# Substitutions in a minibinder against LexA

The starting design is a helical minibinder of 94 residues that rests mainly its second and fourth helices against strands and loops of LexA, the SOS-response repressor and protease from Acidithiobacillaceae. All structures and binding outcomes here come from a predictive model, not from measurement.

Target sequence: MLSAEKIAKLRAAGLEVHAMASGASSVRLPLYLSPVQAGLPAQAGGDLDAALDLGEWLVPYPEHSFLVRVKGDSMVDLGILEGDLLVVEQGRKPRMGDLLVAEVRGQFTVKQLGRHRGKVALLAGNAAYAPILVVPGEVRVNGIVRSVVRRYAK

Starting binder: MTEKEAREALKRVLRALEIAERLIKRGEKEEVIDIYVDRAINIFEEIVDNADPDYHKVIMSNPELNVTHVELRYGDGDLLDRVKDFKRAVKGML

Binder Val70 and Tyr74 cover a nonpolar patch formed by target Pro94, Leu113, Val120, Val134 and Val141, while binder Val48, Asn66, His69 and Val70 surround target Pro136. Salt bridges link binder Asp34 and Asp38 to target Lys93, and binder Glu71 and Asp76 to target Arg115. Each variant is made from, and compared with, the incumbent, the best design so far.

(1) V67D replaces a helix 4 valine that has no lasting contact with LexA. The substitution is predicted to boost binding and is carried forward. Asp67 forms a salt bridge with target Lys119, and binder Phe44 now meets target Pro136. The added charge pair is the likely benefit.

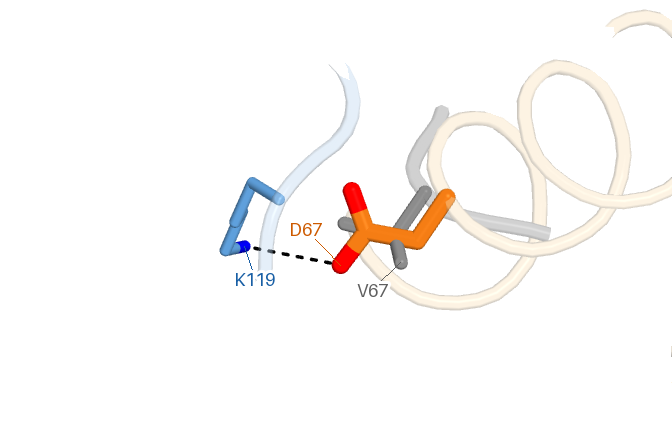
V67D beside target Lys119, with the old side chain gray, the new one orange and the target blue. Only one of the repeated predictions is pictured each time, with dashes for its possible hydrogen bonds; the text counts only contacts that most of the models share.

(2) D49E/G75A lengthens a helix 2 aspartate paired with target Arg140 and alters a loop glycine that grazes target Met96 and Arg115. The modelled interface deteriorates. Both positions keep their contacts, but binder Asp76 loses its bridge to Arg115, possibly because alanine restricts the loop.

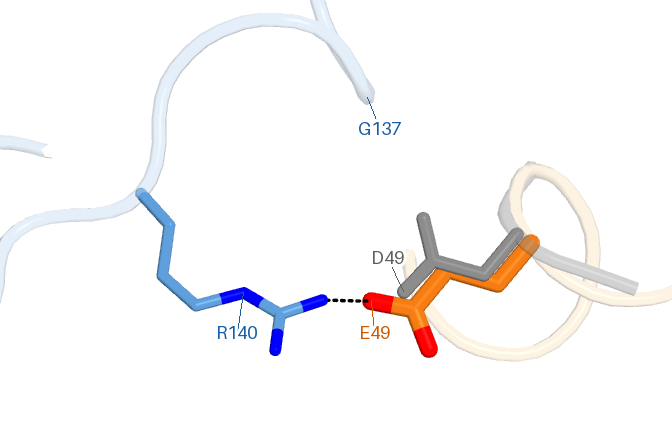
D49E with target Gly137 and Arg140.

(3) E30W/D76N changes a helix 2 glutamate brushing target Arg95 and the loop aspartate that lies against target Met96 and pairs with Arg115. By the model, this variant is less likely to bind. Trp30 finds no stable partner, and binder Phe44 leaves target Pro136. Asn76 retains Met96 but offers Arg115 only a neutral hydrogen bond, suggesting that the charge matters.

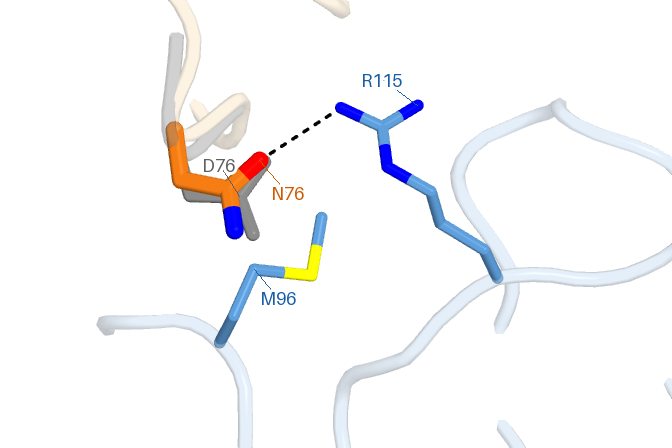
D76N with target Met96 and Arg115.

(4) E30I/D76G replaces the same two acids, near target Arg95 and Arg115 respectively. The pair is predicted to diminish binding. Ile30 makes no lasting contact, while Gly76 loses target Met96 and scarcely reaches Arg115. The missing salt bridge is again a plausible cause, although neither variant separates position 76 from position 30.

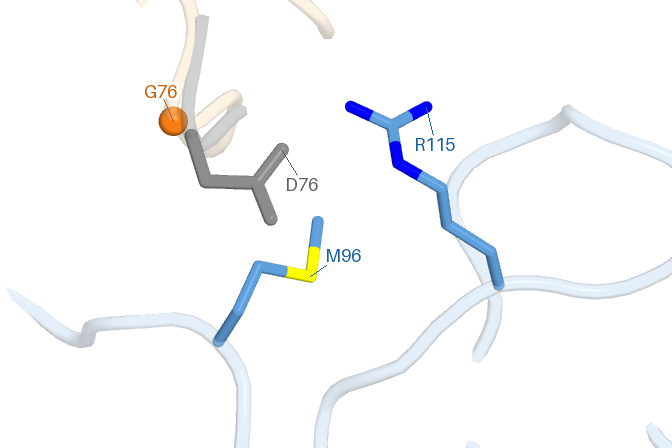
D76G with target Met96 and Arg115.

(5) R26K/V32I makes conservative substitutions in helices 1 and 2, at residues that do not engage LexA. Predicted binding is essentially unchanged, and the incumbent stays. The new side chains also lie outside the interface.

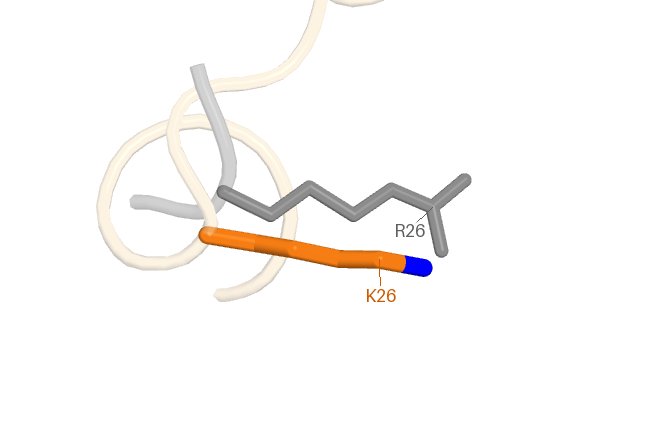
R26K, with no target residue close enough to draw.

(6) F44W/D49E enlarges two helix 2 residues, one resting on target Pro136 and the other paired with target Arg140. The modelled interface deteriorates. Neither replacement holds a steady contact, so the larger side chains may fit this edge of the site poorly.

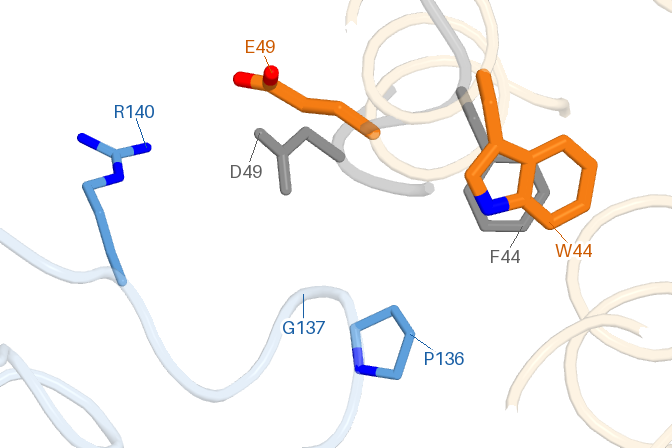
F44W/D49E with target Pro136, Gly137 and Arg140.

(7) H69Q/V70I alters two helix 4 neighbours of target Pro136, with the valine also touching target Val120 and Val134. The variant is about as likely to bind, by the model, and is not retained. Ile70 adds target Val135, and binder Glu45 hydrogen-bonds to the backbone of target Gly137, but Gln69 only skims Pro136. The gains and the loss may cancel.

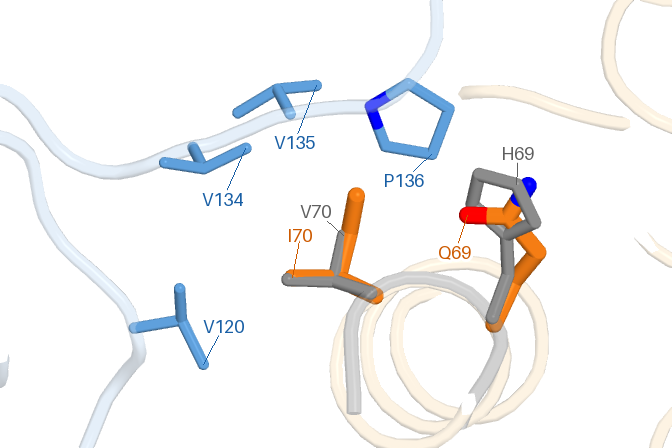
H69Q/V70I with target Val120, Val134, Val135 and Pro136.

(8) H69M/E71Q replaces the histidine on target Pro136 and the helix 4 glutamate paired with target Arg115. Binding is predicted to diminish. Met69 preserves the proline contact, whereas Gln71 reduces the salt bridge to a hydrogen bond, making the lost charge the likelier cause.

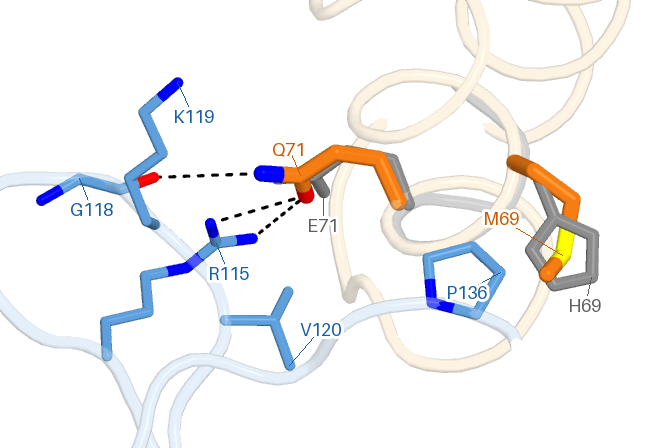
H69M/E71Q with target Arg115, Gly118, Lys119, Val120 and Pro136.

(9) E45D shortens a helix 2 glutamate that has no stable partner on LexA. The modelled interface holds level, and the incumbent stands. Asp45 keeps the charge and is equally unengaged.

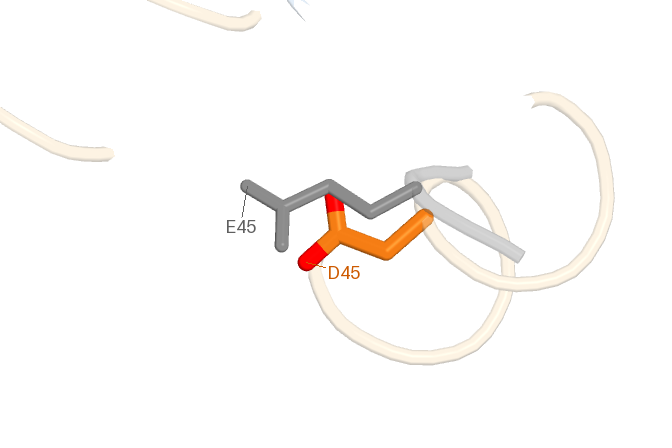
E45D, with no target residue close enough to draw.

(10) V48Y/R73W puts aromatic rings in place of a helix 2 valine on target Pro136 and a helix 4 arginine without lasting target contact. The model makes this variant less likely to bind. Tyr48 touches target Pro136 and Gly137 and hydrogen-bonds to the proline's backbone, while Trp73 lies against target Lys93. These added contacts do not explain the decline.

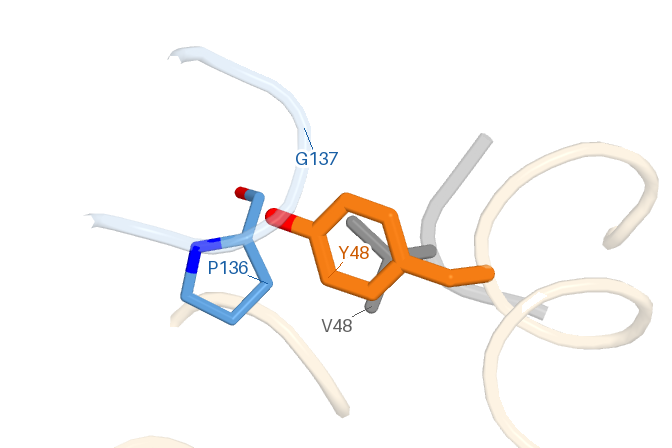
V48Y with target Pro136 and Gly137.

(11) V37T/N66V changes an unengaged helix 2 valine and a helix 4 asparagine resting on target Pro136. The modelled interface improves, and both substitutions enter the incumbent. Thr37 just brushes target Lys93, and Val66 keeps the proline contact. Valine probably suits the nonpolar ring better than an amide does, although its contribution is not isolated.

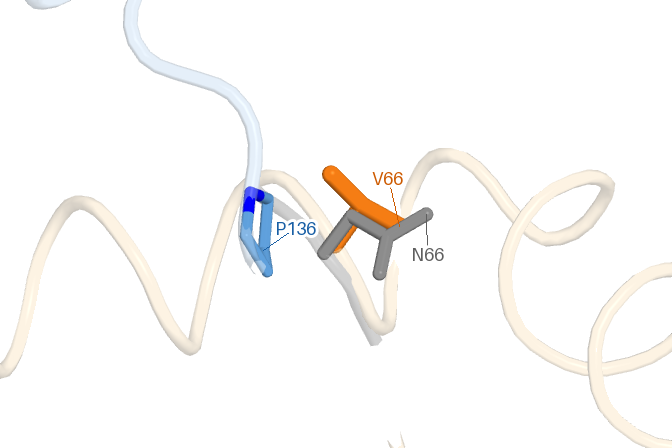
N66V with target Pro136.

(12) D49E/V70L extends the aspartate paired with target Arg140 and the valine covering target Val120, Val134 and Pro136. Together they are predicted to diminish binding. Both keep their partners, but binder Tyr74 loses Val134, perhaps displaced by leucine. D49E may also contribute: all three variants containing it fare worse, though none tests it alone.

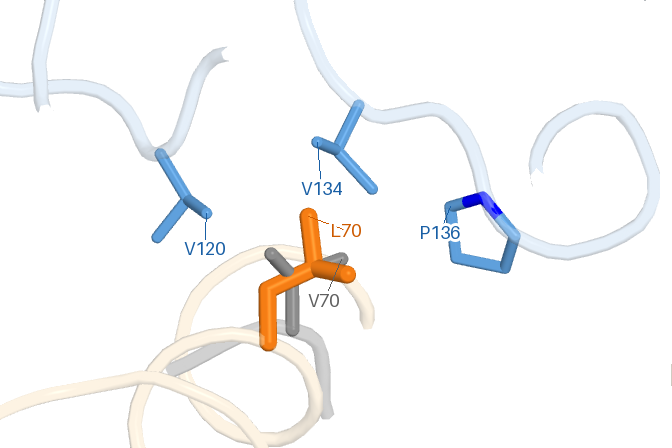
V70L with target Val120, Val134 and Pro136.

(13) V13I/Y74F alters a helix 1 valine outside the interface and removes the hydroxyl from the helix 4 tyrosine on the nonpolar patch. By the model, this variant is more likely to bind, and it becomes the incumbent. Ile13 stays unengaged, and Phe74 keeps the tyrosine's partners. Binder Glu45 and Arg73 gain hydrogen bonds to the backbones of target Gly137 and Val139, respectively. A wholly nonpolar ring may seat better, though Ile13 could help within the binder's fold.

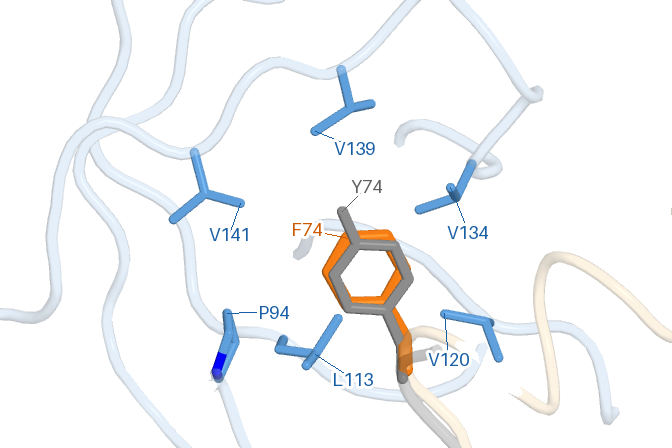
Y74F with target Pro94, Leu113, Val120, Val134, Val139 and Val141.

(14) D34F/E71K replaces the helix 2 acid paired with target Lys93 and the helix 4 acid paired with target Arg115. The modelled interface deteriorates sharply. Phe34 merely leans on Lys93, and Lys71 has no steady partner. Removing both salt bridges, and placing a positive charge near an arginine, probably accounts for the large loss.

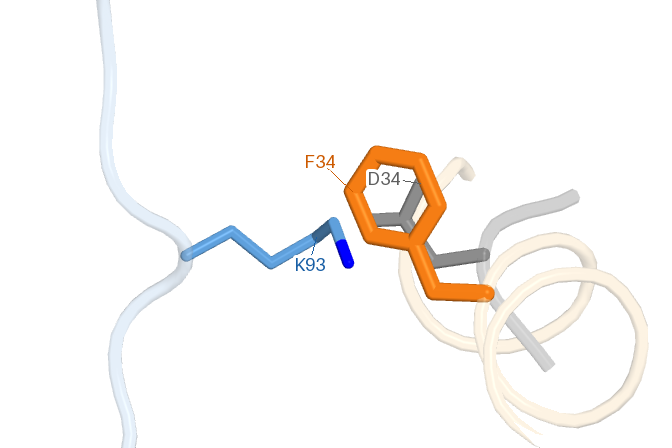
D34F with target Lys93.

(15) F74L/G75E changes the ring on the nonpolar patch and the loop glycine grazing target Met96 and Arg115. Binding is predicted to diminish. Leu74 retains only target Val120. Glu75 meets target Lys93, Pro94 and Arg95, and binder Leu72 and Asp76 gain contacts along that same loop, but binder Asp34, Asp38 and Asp76 lose their salt bridges. The interface appears to shift, with the new contacts failing to compensate.

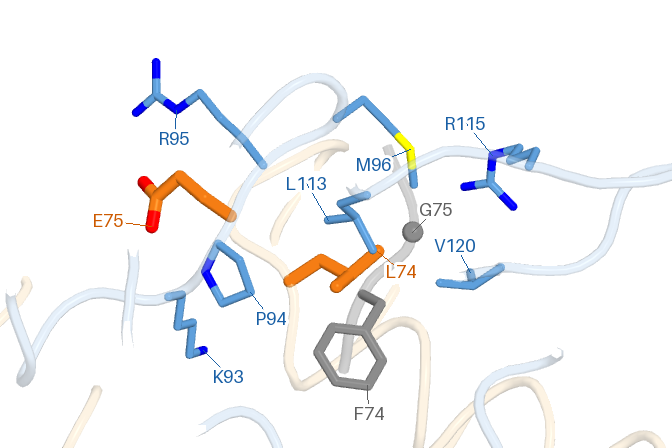
F74L/G75E with target Lys93, Pro94, Arg95, Met96, Leu113, Arg115 and Val120.

(16) V66L/F74M replaces the valine on target Pro136 and the phenylalanine on the patch. The variant is less likely to bind, by the model. Leu66 keeps Pro136, but binder Met60 loses it, Met74 misses target Pro94, and the hydrogen bonds from binder Glu45 and Arg73 disappear. A flexible chain may fill the patch less well than a flat ring.

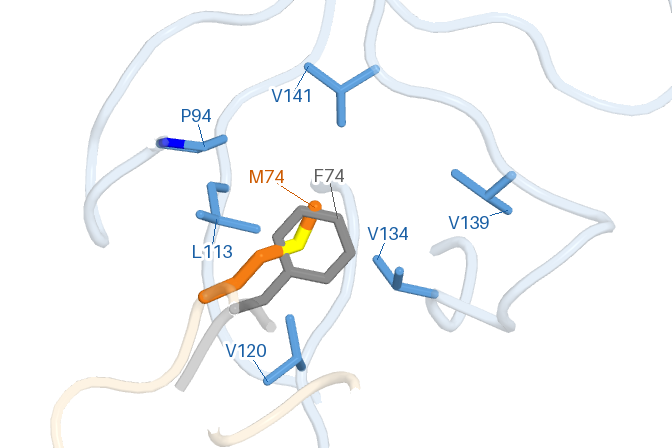
F74M with target Pro94, Leu113, Val120, Val134, Val139 and Val141.

(17) D67V/F74Y restores the starting residues at the aspartate paired with target Lys119 and the ring on the patch. The modelled interface deteriorates. Val67 loses the salt bridge, and although Tyr74 covers the same patch, the Glu45 and Arg73 hydrogen bonds to the target vanish. This supports the readings of variants 1 and 13 without separating the two effects.

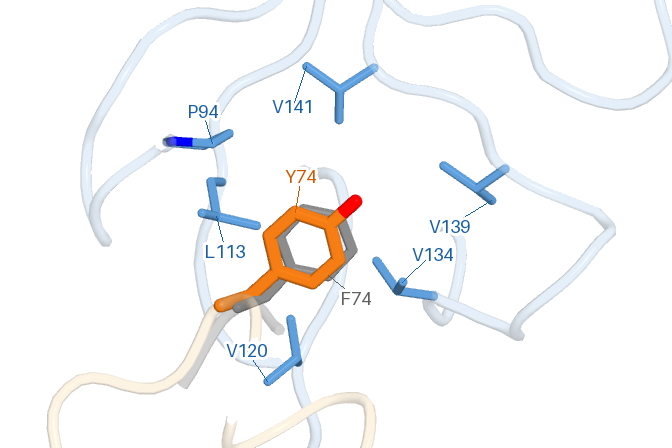
F74Y with target Pro94, Leu113, Val120, Val134, Val139 and Val141.

(18) V48W/D76F replaces the valine on target Pro136 and the aspartate engaging target Met96 and Arg115. The pair is predicted to diminish binding greatly. Trp48 touches target Val135 and Pro136 and hydrogen-bonds to the proline's backbone, but binder Met60 loses that proline. Phe76 keeps only Met96. The lost Arg115 bridge and crowding around Pro136 may both contribute.

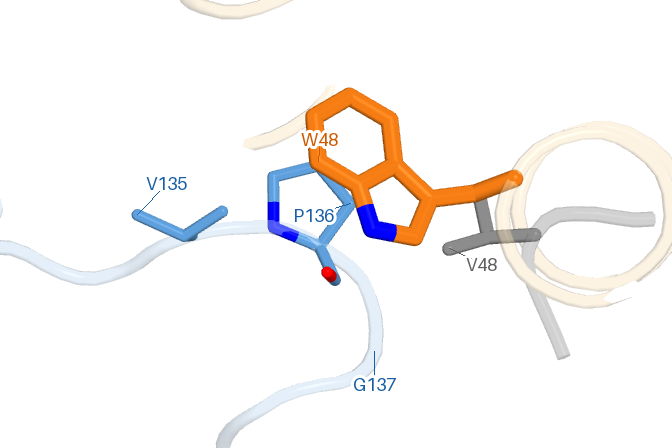
V48W with target Val135, Pro136 and Gly137.

The best design overall is variant 13, which carries V13I/V37T/N66V/V67D/Y74F. Its interface is predicted with confidence, and by the model it is far more likely to bind than the starting design.

Final binder: MTEKEAREALKRILRALEIAERLIKRGEKEEVIDIYTDRAINIFEEIVDNADPDYHKVIMSNPELVDTHVELRFGDGDLLDRVKDFKRAVKGML

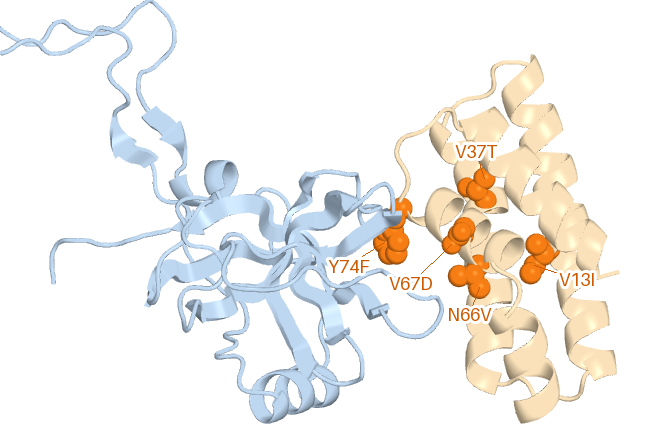
The final complex, with LexA pale blue, the binder pale orange and side chains that differ from the start as orange spheres.

The predictions favor a nonpolar centre bordered by acids. At the centre, binder position 74 suits an aromatic ring, preferably phenylalanine, over target Pro94, Leu113, Val120, Val134 and Val141, with valine or possibly isoleucine at position 70. Binder Phe44, Val48, Met60, Val66 and His69 enclose target Pro136, while binder Glu45 and Arg73 hydrogen-bond to the nearby target backbone.

Around this centre, the predictions favor acids facing the target's basic residues: binder Glu30 with Arg95, Asp34 and Asp38 with Lys93, Asp49 with Arg140, Asp67 with Lys119, and Glu71 and Asp76 with Arg115. Every variant that loses a salt bridge to Arg115 fares worse. Although the evidence comes mostly from paired substitutions, the changes to avoid appear to be neutralizing or reversing these charges, lengthening Asp49, removing the ring at position 74, and placing larger aromatics at 44 or 48, even where they add contacts.